Mutating a nanobody against the antitoxin HipB

The target was HipB, an HTH-type transcriptional regulator and antitoxin from Rhodobacterales.

Target sequence: MMSKQETIRSAKEIGAVIRKRRKALGITQKMLALQTGISVPTIIAVERGNEKSGIGVALALCEGLGIELTAGF

Starting nanobody (VHH), numbered sequentially along the chain: EVQLVESGGGLVQPGGSLTLSCAASGFTISSSFMAWYRQAPGKKRELVAGILSSGITGYMDSVKGRFTISRDNAKNSVYLQMNSLRAEDTAVYYCARDEDPDDGESEYYDSWGQGTLVTVSS

Folding the sequences together gives this model.
């Protein structure tokens, strides 16, 4: 079971959360690509924190991995 | 030494079926992510299907419902059942062992066979 809540302030932080969750589930980047329709190079870039990948892709990866995003303000 | 030998390719009519086989040696397929890729002339190689060590399978959208990846751990072999074949499925098909490249401490390895040609006549 992953940690309860993590604060996300950057592309690197959301990428790290995505990578951590994927590894906890035992899923390769290639299996995630098959499950989400997102290319492997894009998944690698998002996990490394590349800001050019766009928030929409990061959200789709979160959905594919069962990551719930919440907003606090 | 890791070896992958693909077989089962051939010429088929549209709507036909083929079963591709991949015999592995030098490692145990049940502990690895195994995948089928294909490459059509003039196109980039694309991931078609994969099977995790856990047995979870995945497929590219254009082959879902038509292709089935499976494995036989006792024979150390992976299969791709291809049904309802279409002209766009024409390609050389490769079996691969893929290791996750994001381990930082491990070298990423793709192991490939020579491929097996599938031709679907239009």

All structures and binding effects described here were computed, and would need to be confirmed by experiment.

1. The first design combined Phe33Asp in the binder's CDR1 with Asp103Tyr in CDR3. The starting nanobody, which served as the current lead, could not be placed reliably on HipB, so the old residues had no known contacts. The binder bearing these mutations was predicted to stick to the target worse than the lead. Its own placement was also uncertain, leaving the loss unexplained.

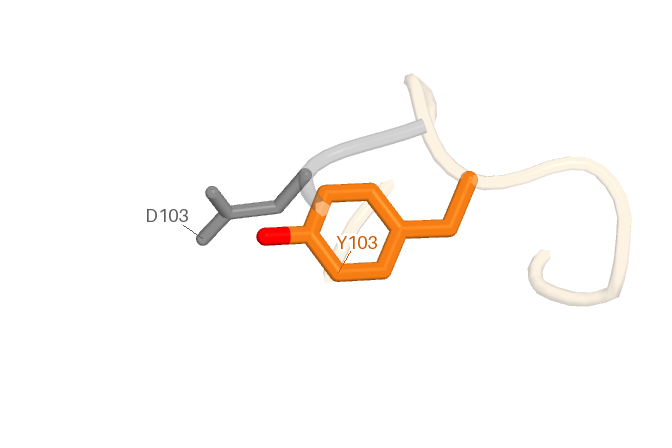
Asp103Tyr, with the old binder laid onto the new pose and no target residue near enough to draw; close-ups show old side chains in gray, new ones in orange and target residues in blue. The close-ups each come from a single predicted structure, whose polar contacts are dashed; a bond that most other predictions lack is treated as absent in the text.

2. Phe33Ser and the CDR2 mutation Ile56Asn exchanged hydrophobic side chains, whose partners were unknown, for small polar ones. In this variant, predicted recognition of the target was poorer than in the current lead. No dependable binding mode emerged to show why.

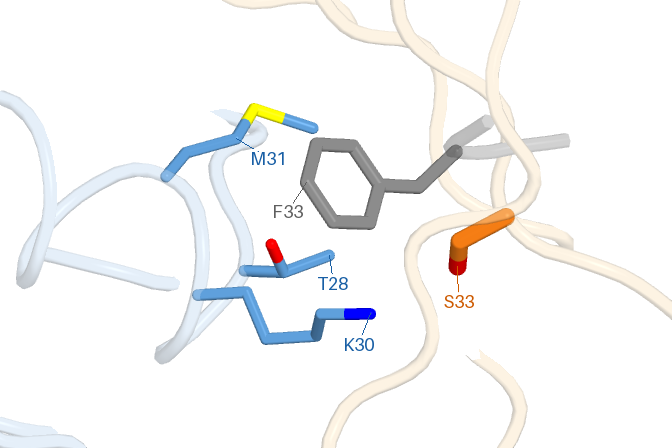
Phe33Ser, shown with target Thr28, Lys30 and Met31.

3. Tyr59Trp enlarged an aromatic CDR2 residue that had no established contacts. The computed consequence was weakened binding. The loss belonged to this mutation alone, but the complex was too uncertain to suggest a cause.

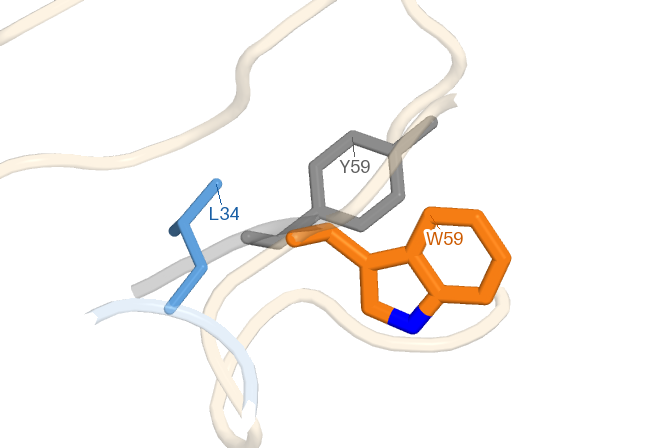
Tyr59Trp, shown with target Leu34.

4. Phe33Pro, Leu52Phe and Asp102Arg put a proline in CDR1, an aromatic ring in CDR2 and a reversed charge in CDR3, all at sites without assigned partners. The resulting binder was expected to hold the target less well than the current lead. Its contacts were likewise unresolved.

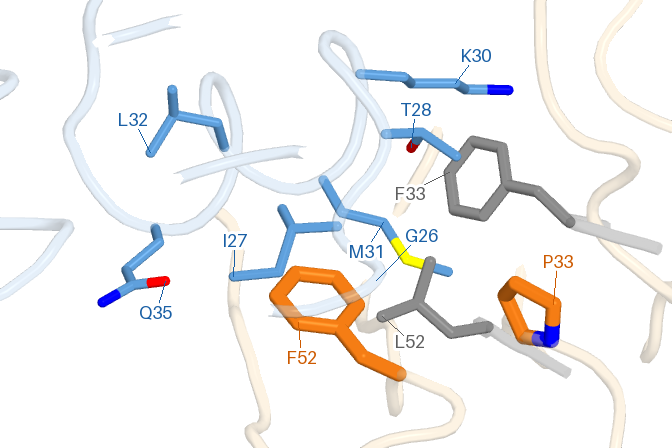
Leu52Phe and Phe33Pro, with target residues including Ile27, Lys30 and Met31.

5. Phe33Arg brought a positive charge to CDR1, while Thr57Ala in CDR2 and Tyr108Phe in CDR3 each removed a hydroxyl group. What the old residues touched was unknown. Modelled recognition was poorer than in the current lead, again with no trustworthy structure to interpret.

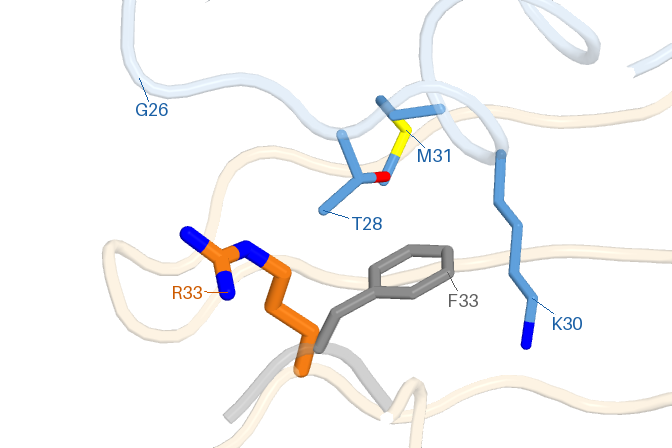
Phe33Arg, shown with target Gly26, Thr28, Lys30 and Met31.

6. Ile56Val shortened one CDR2 side chain and Gly58Leu added another nearby, at positions whose contacts were undefined. The predicted consequence was weakened binding. The variant found no convincing position on HipB, and the starting sequence remained the lead.

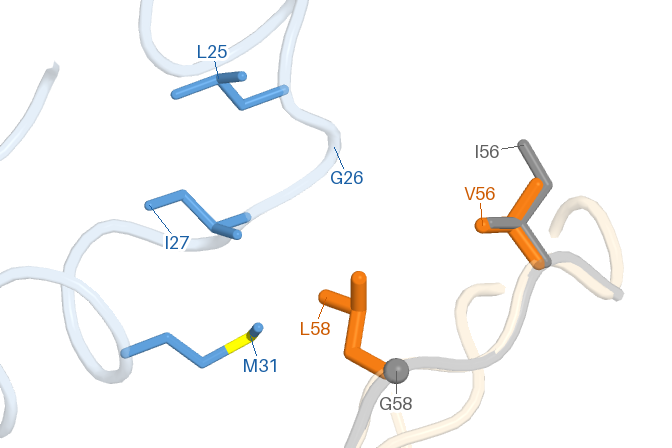
Gly58Leu and Ile56Val, with the old binder laid onto the new pose, beside target Leu25, Gly26, Ile27 and Met31.

7. Phe33Met made the CDR1 side chain more flexible, and Asp100Thr removed a negative charge from CDR3. Neither old residue had a known partner. The binder bearing both was predicted to stick better than the current lead, and replaced it. A credible complex now appeared, in which Met33 rested against target Lys30 and Thr100 hydrogen-bonded to the same lysine. Lys30 thus looked like an anchor, although this design could not separate the two mutations.

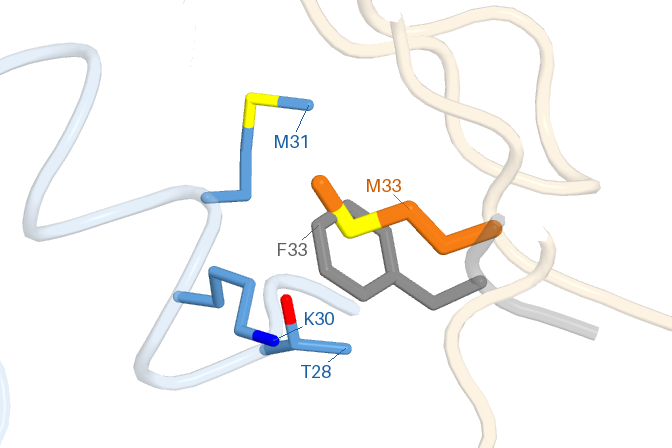
Phe33Met, shown with target Thr28, Lys30 and Met31.

8. Asp98Ala and Pro101Tyr altered CDR3 of the new lead. Asp98 had lain against target Lys30 and formed a salt bridge with it, whereas Pro101 had only grazed target Gln29. In this variant, computed recognition was far poorer than in the current lead. The binder no longer docked reliably. Losing the charge partner of Lys30 was a plausible cause, though replacing the rigid proline might also have reshaped the loop.

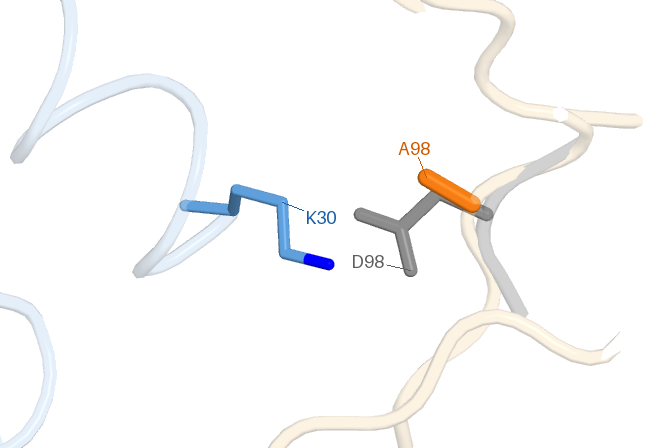
Asp98Ala, with the variant laid onto the earlier design's pose, beside target Lys30.

9. Thr100Asp restored the original aspartate, and Tyr108Ala removed a CDR3 ring. Thr100 had hydrogen-bonded to target Lys30, while Tyr108 had no persistent contact. The modelled consequence was weaker binding than in the current lead. Asp100 formed a salt bridge with target Arg22 and touched target Thr28, and Ala108 had no regular partner. Elsewhere, binder Asp110 lost its salt bridge to target Lys30, and binder Asp103 lost its hydrogen bond to target Gln29, while also escaping the like charge of target Glu47. The loop had probably shifted, at a cost that the new salt bridge did not repay.

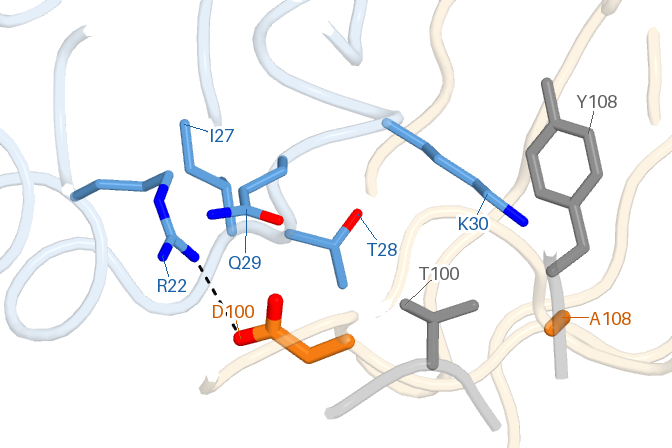
Thr100Asp and Tyr108Ala, with the old binder laid onto the new pose, and target residues including Arg22, Thr28 and Lys30.

10. Met33Phe returned the original ring to CDR1, where methionine had touched target Lys30. The binder bearing it was predicted to stick better than the current lead, and was carried forward. Phe33 spread across target Thr28, Lys30 and Met31, and binder framework residue Lys64 gained a hydrogen bond to the backbone of target Leu34. The broad, nonpolar ring probably covered this patch more fully than methionine. Because the lead now differed from the start only by Asp100Thr, that mutation could be credited with the gain over the starting nanobody.

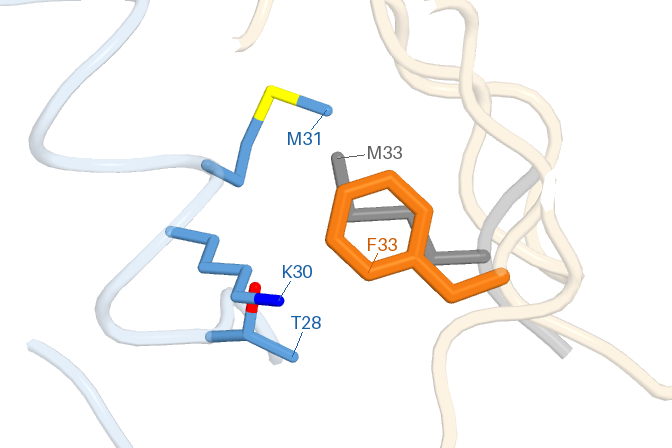
Met33Phe, shown with target Thr28, Lys30 and Met31.

11. Ile51Met and Ile56Tyr replaced two branched CDR2 side chains. Ile51 had just brushed target Met31, and Ile56 had packed against it. Predicted recognition was far poorer than in the current lead, and no well-defined complex remained. Tyrosine may have been too bulky or polar beside Met31, or the change at binder position 51 may have disturbed the loop's support.

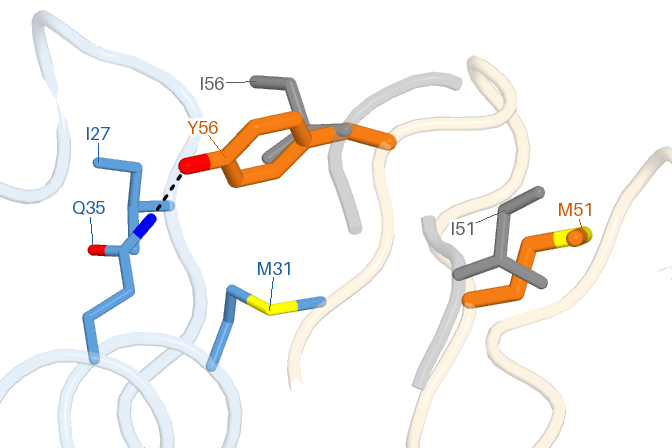
Ile56Tyr and Ile51Met, shown with target Ile27, Met31 and Gln35.

12. Ile56Leu in CDR2 was combined with Glu105Tyr and Tyr108Ala in CDR3. Ile56 had rested on target Met31, and neither CDR3 residue had engaged HipB consistently. The computed consequence was weakened binding relative to the current lead. Leu56 lay against target Ile27 instead, while Tyr105 and Ala108 found no lasting partners. The backbone of binder Asp103 traded a hydrogen bond to target Gln29 for one to target Arg48, binder Asp102 left Gln29, and binder Lys64 lost its bond to target Leu34. Both designs containing Tyr108Ala had now fallen short, hinting that this ring supported CDR3, although the mutation was never tested alone.

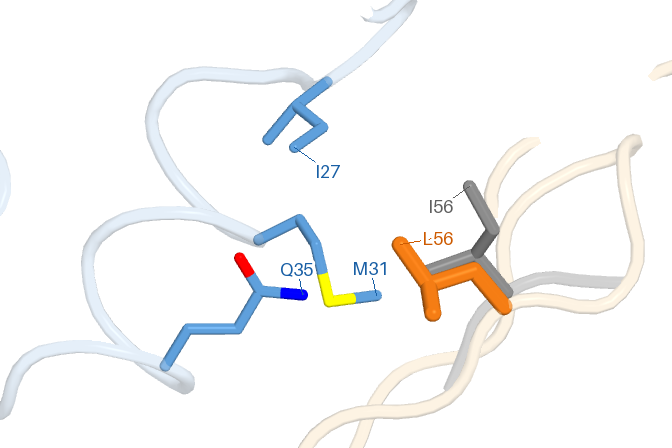
Ile56Leu, shown with target Ile27, Met31 and Gln35.

13. Ile56Leu and Glu105Tyr were next joined by Asp110Ile in CDR3. In the lead, Ile56 touched target Met31, Glu105 had no regular partner, and Asp110 formed a salt bridge with target Lys30. The binder bearing all three was expected to stick better than the current lead, and took its place. Leu56 spanned target Ile27 and Met31, Tyr105 settled against target Ile44, and the backbone of binder Thr57 gained a hydrogen bond to target Gln35. Ile110 only skimmed Lys30, so wider hydrophobic packing apparently outweighed the lost salt bridge. The contrast with design 12 could have come from keeping Tyr108, adding Ile110, or both.

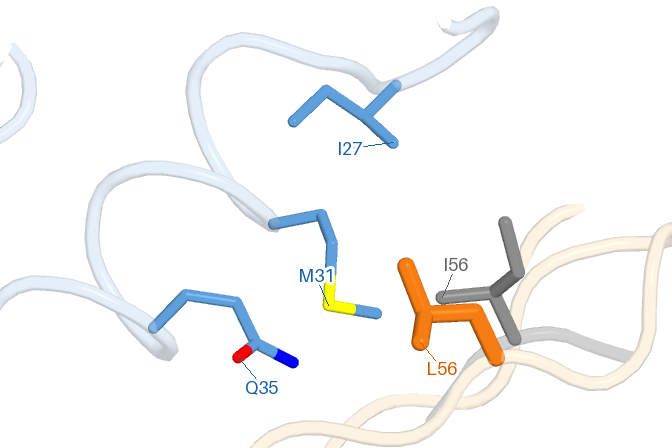
Ile56Leu in this design, beside target Ile27, Met31 and Gln35.

14. Phe33Tyr, Thr57Ile and Tyr105Trp enlarged one residue in each CDR. Phe33 had covered target Lys30 and Met31, the Thr57 backbone had bonded to target Gln35, and Tyr105 had leaned on target Ile44. In this variant, modelled recognition was far poorer than in the current lead. Its position on HipB became uncertain. Burying a hydroxyl group at position 33, or crowding either of the other sites, could have been responsible.

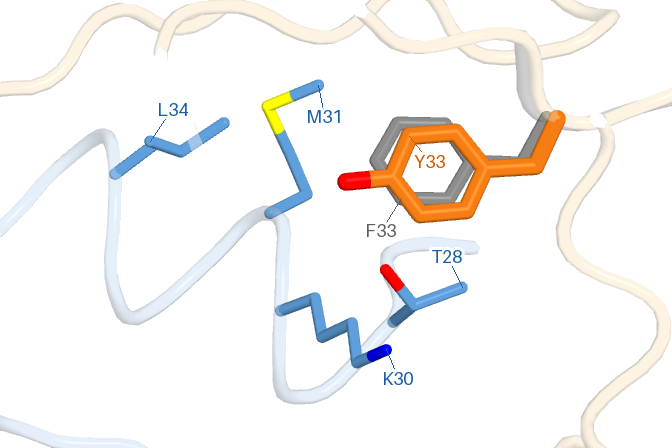
Phe33Tyr, with the variant laid onto the earlier design's pose, beside target Thr28, Lys30, Met31 and Leu34.

15. Phe33Met and Thr100Asp changed two binder residues that flanked target Lys30. Phe33 had also reached target Met31, and Thr100 had hydrogen-bonded to the lysine. The predicted consequence was much weaker binding than in the current lead. Met33 touched only Lys30, Asp100 hardly reached it, and binder Leu52 lost contact with target Ile27. As in design 9, aspartate failed to pair with the lysine despite its opposite charge, suggesting that fit mattered more than charge at position 100.

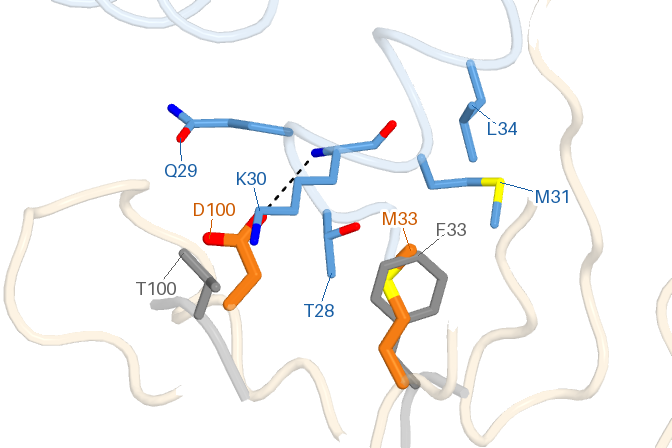
Phe33Met and Thr100Asp, with target residues including Thr28, Lys30 and Met31.

16. Leu56Gln, Thr57Phe and Gly58Trp rewrote a stretch of CDR2. Leu56 had packed against target Ile27 and Met31, the Thr57 backbone had bonded to target Gln35, and Gly58 had lightly touched target Met31, Leu34 and Gln35. This binder was predicted to stick far worse than the current lead, and could not be placed with any assurance. Glutamine probably suited the nonpolar patch poorly, and the large rings may have lacked room.

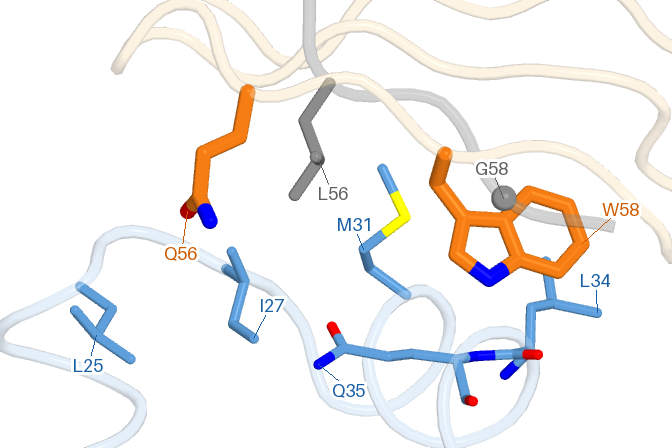
Gly58Trp and Leu56Gln, with target residues including Ile27, Met31, Leu34 and Gln35.

Design 13 was the best overall, carrying Ile56Leu, Asp100Thr, Glu105Tyr and Asp110Ile. Its predicted binding was far better than that of the starting nanobody, and its interface was modelled with moderate confidence.

Final sequence: EVQLVESGGGLVQPGGSLTLSCAASGFTISSSFMAWYRQAPGKKRELVAGILSSGLTGYMDSVKGRFTISRDNAKNSVYLQMNSLRAEDTAVYYCARDETPDDGYSEYYISWGQGTLVTVSS

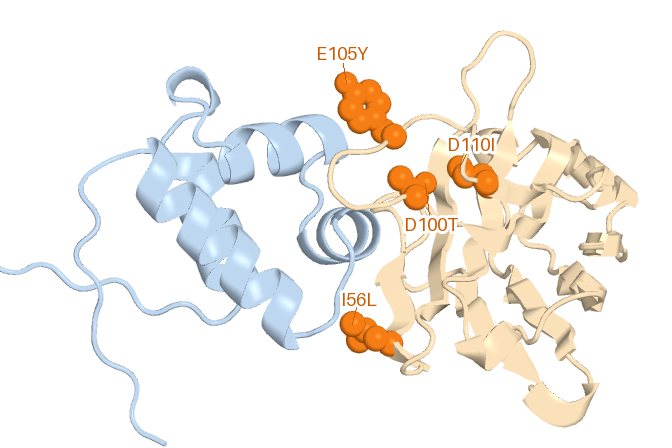
The whole final complex, with the target in pale blue, the binder in pale orange and the side chains that differ from the start as orange spheres.

The predictions favored a binder that surrounded target Lys30, with an acidic side chain at position 98, a neutral hydrogen-bonding threonine at 100 and phenylalanine at 33, assisted by framework Tyr37 and Leu47. They also favored aliphatic side chains at binder positions 52 and 56 over target Ile27 and Met31, and tyrosine at 105 against target Ile44, although the mutations at 56, 105 and 110 succeeded only as a group. Polar contacts completed the modelled interface. Binder Asp102 paired with target Arg19, Arg22 and Lys23, binder Asp103 engaged target Arg19 and Gln29 despite lying near target Glu47, and binder Thr57 and Lys64 hydrogen-bonded to target Gln35 and Leu34, respectively.

On evidence drawn mostly from combined mutations, the predictions argued against replacing the binder's Phe33, removing the charge at 98, restoring aspartate at 100, trimming Tyr108 to alanine, or introducing polar residues at 56 or bulky ones at 56 to 58.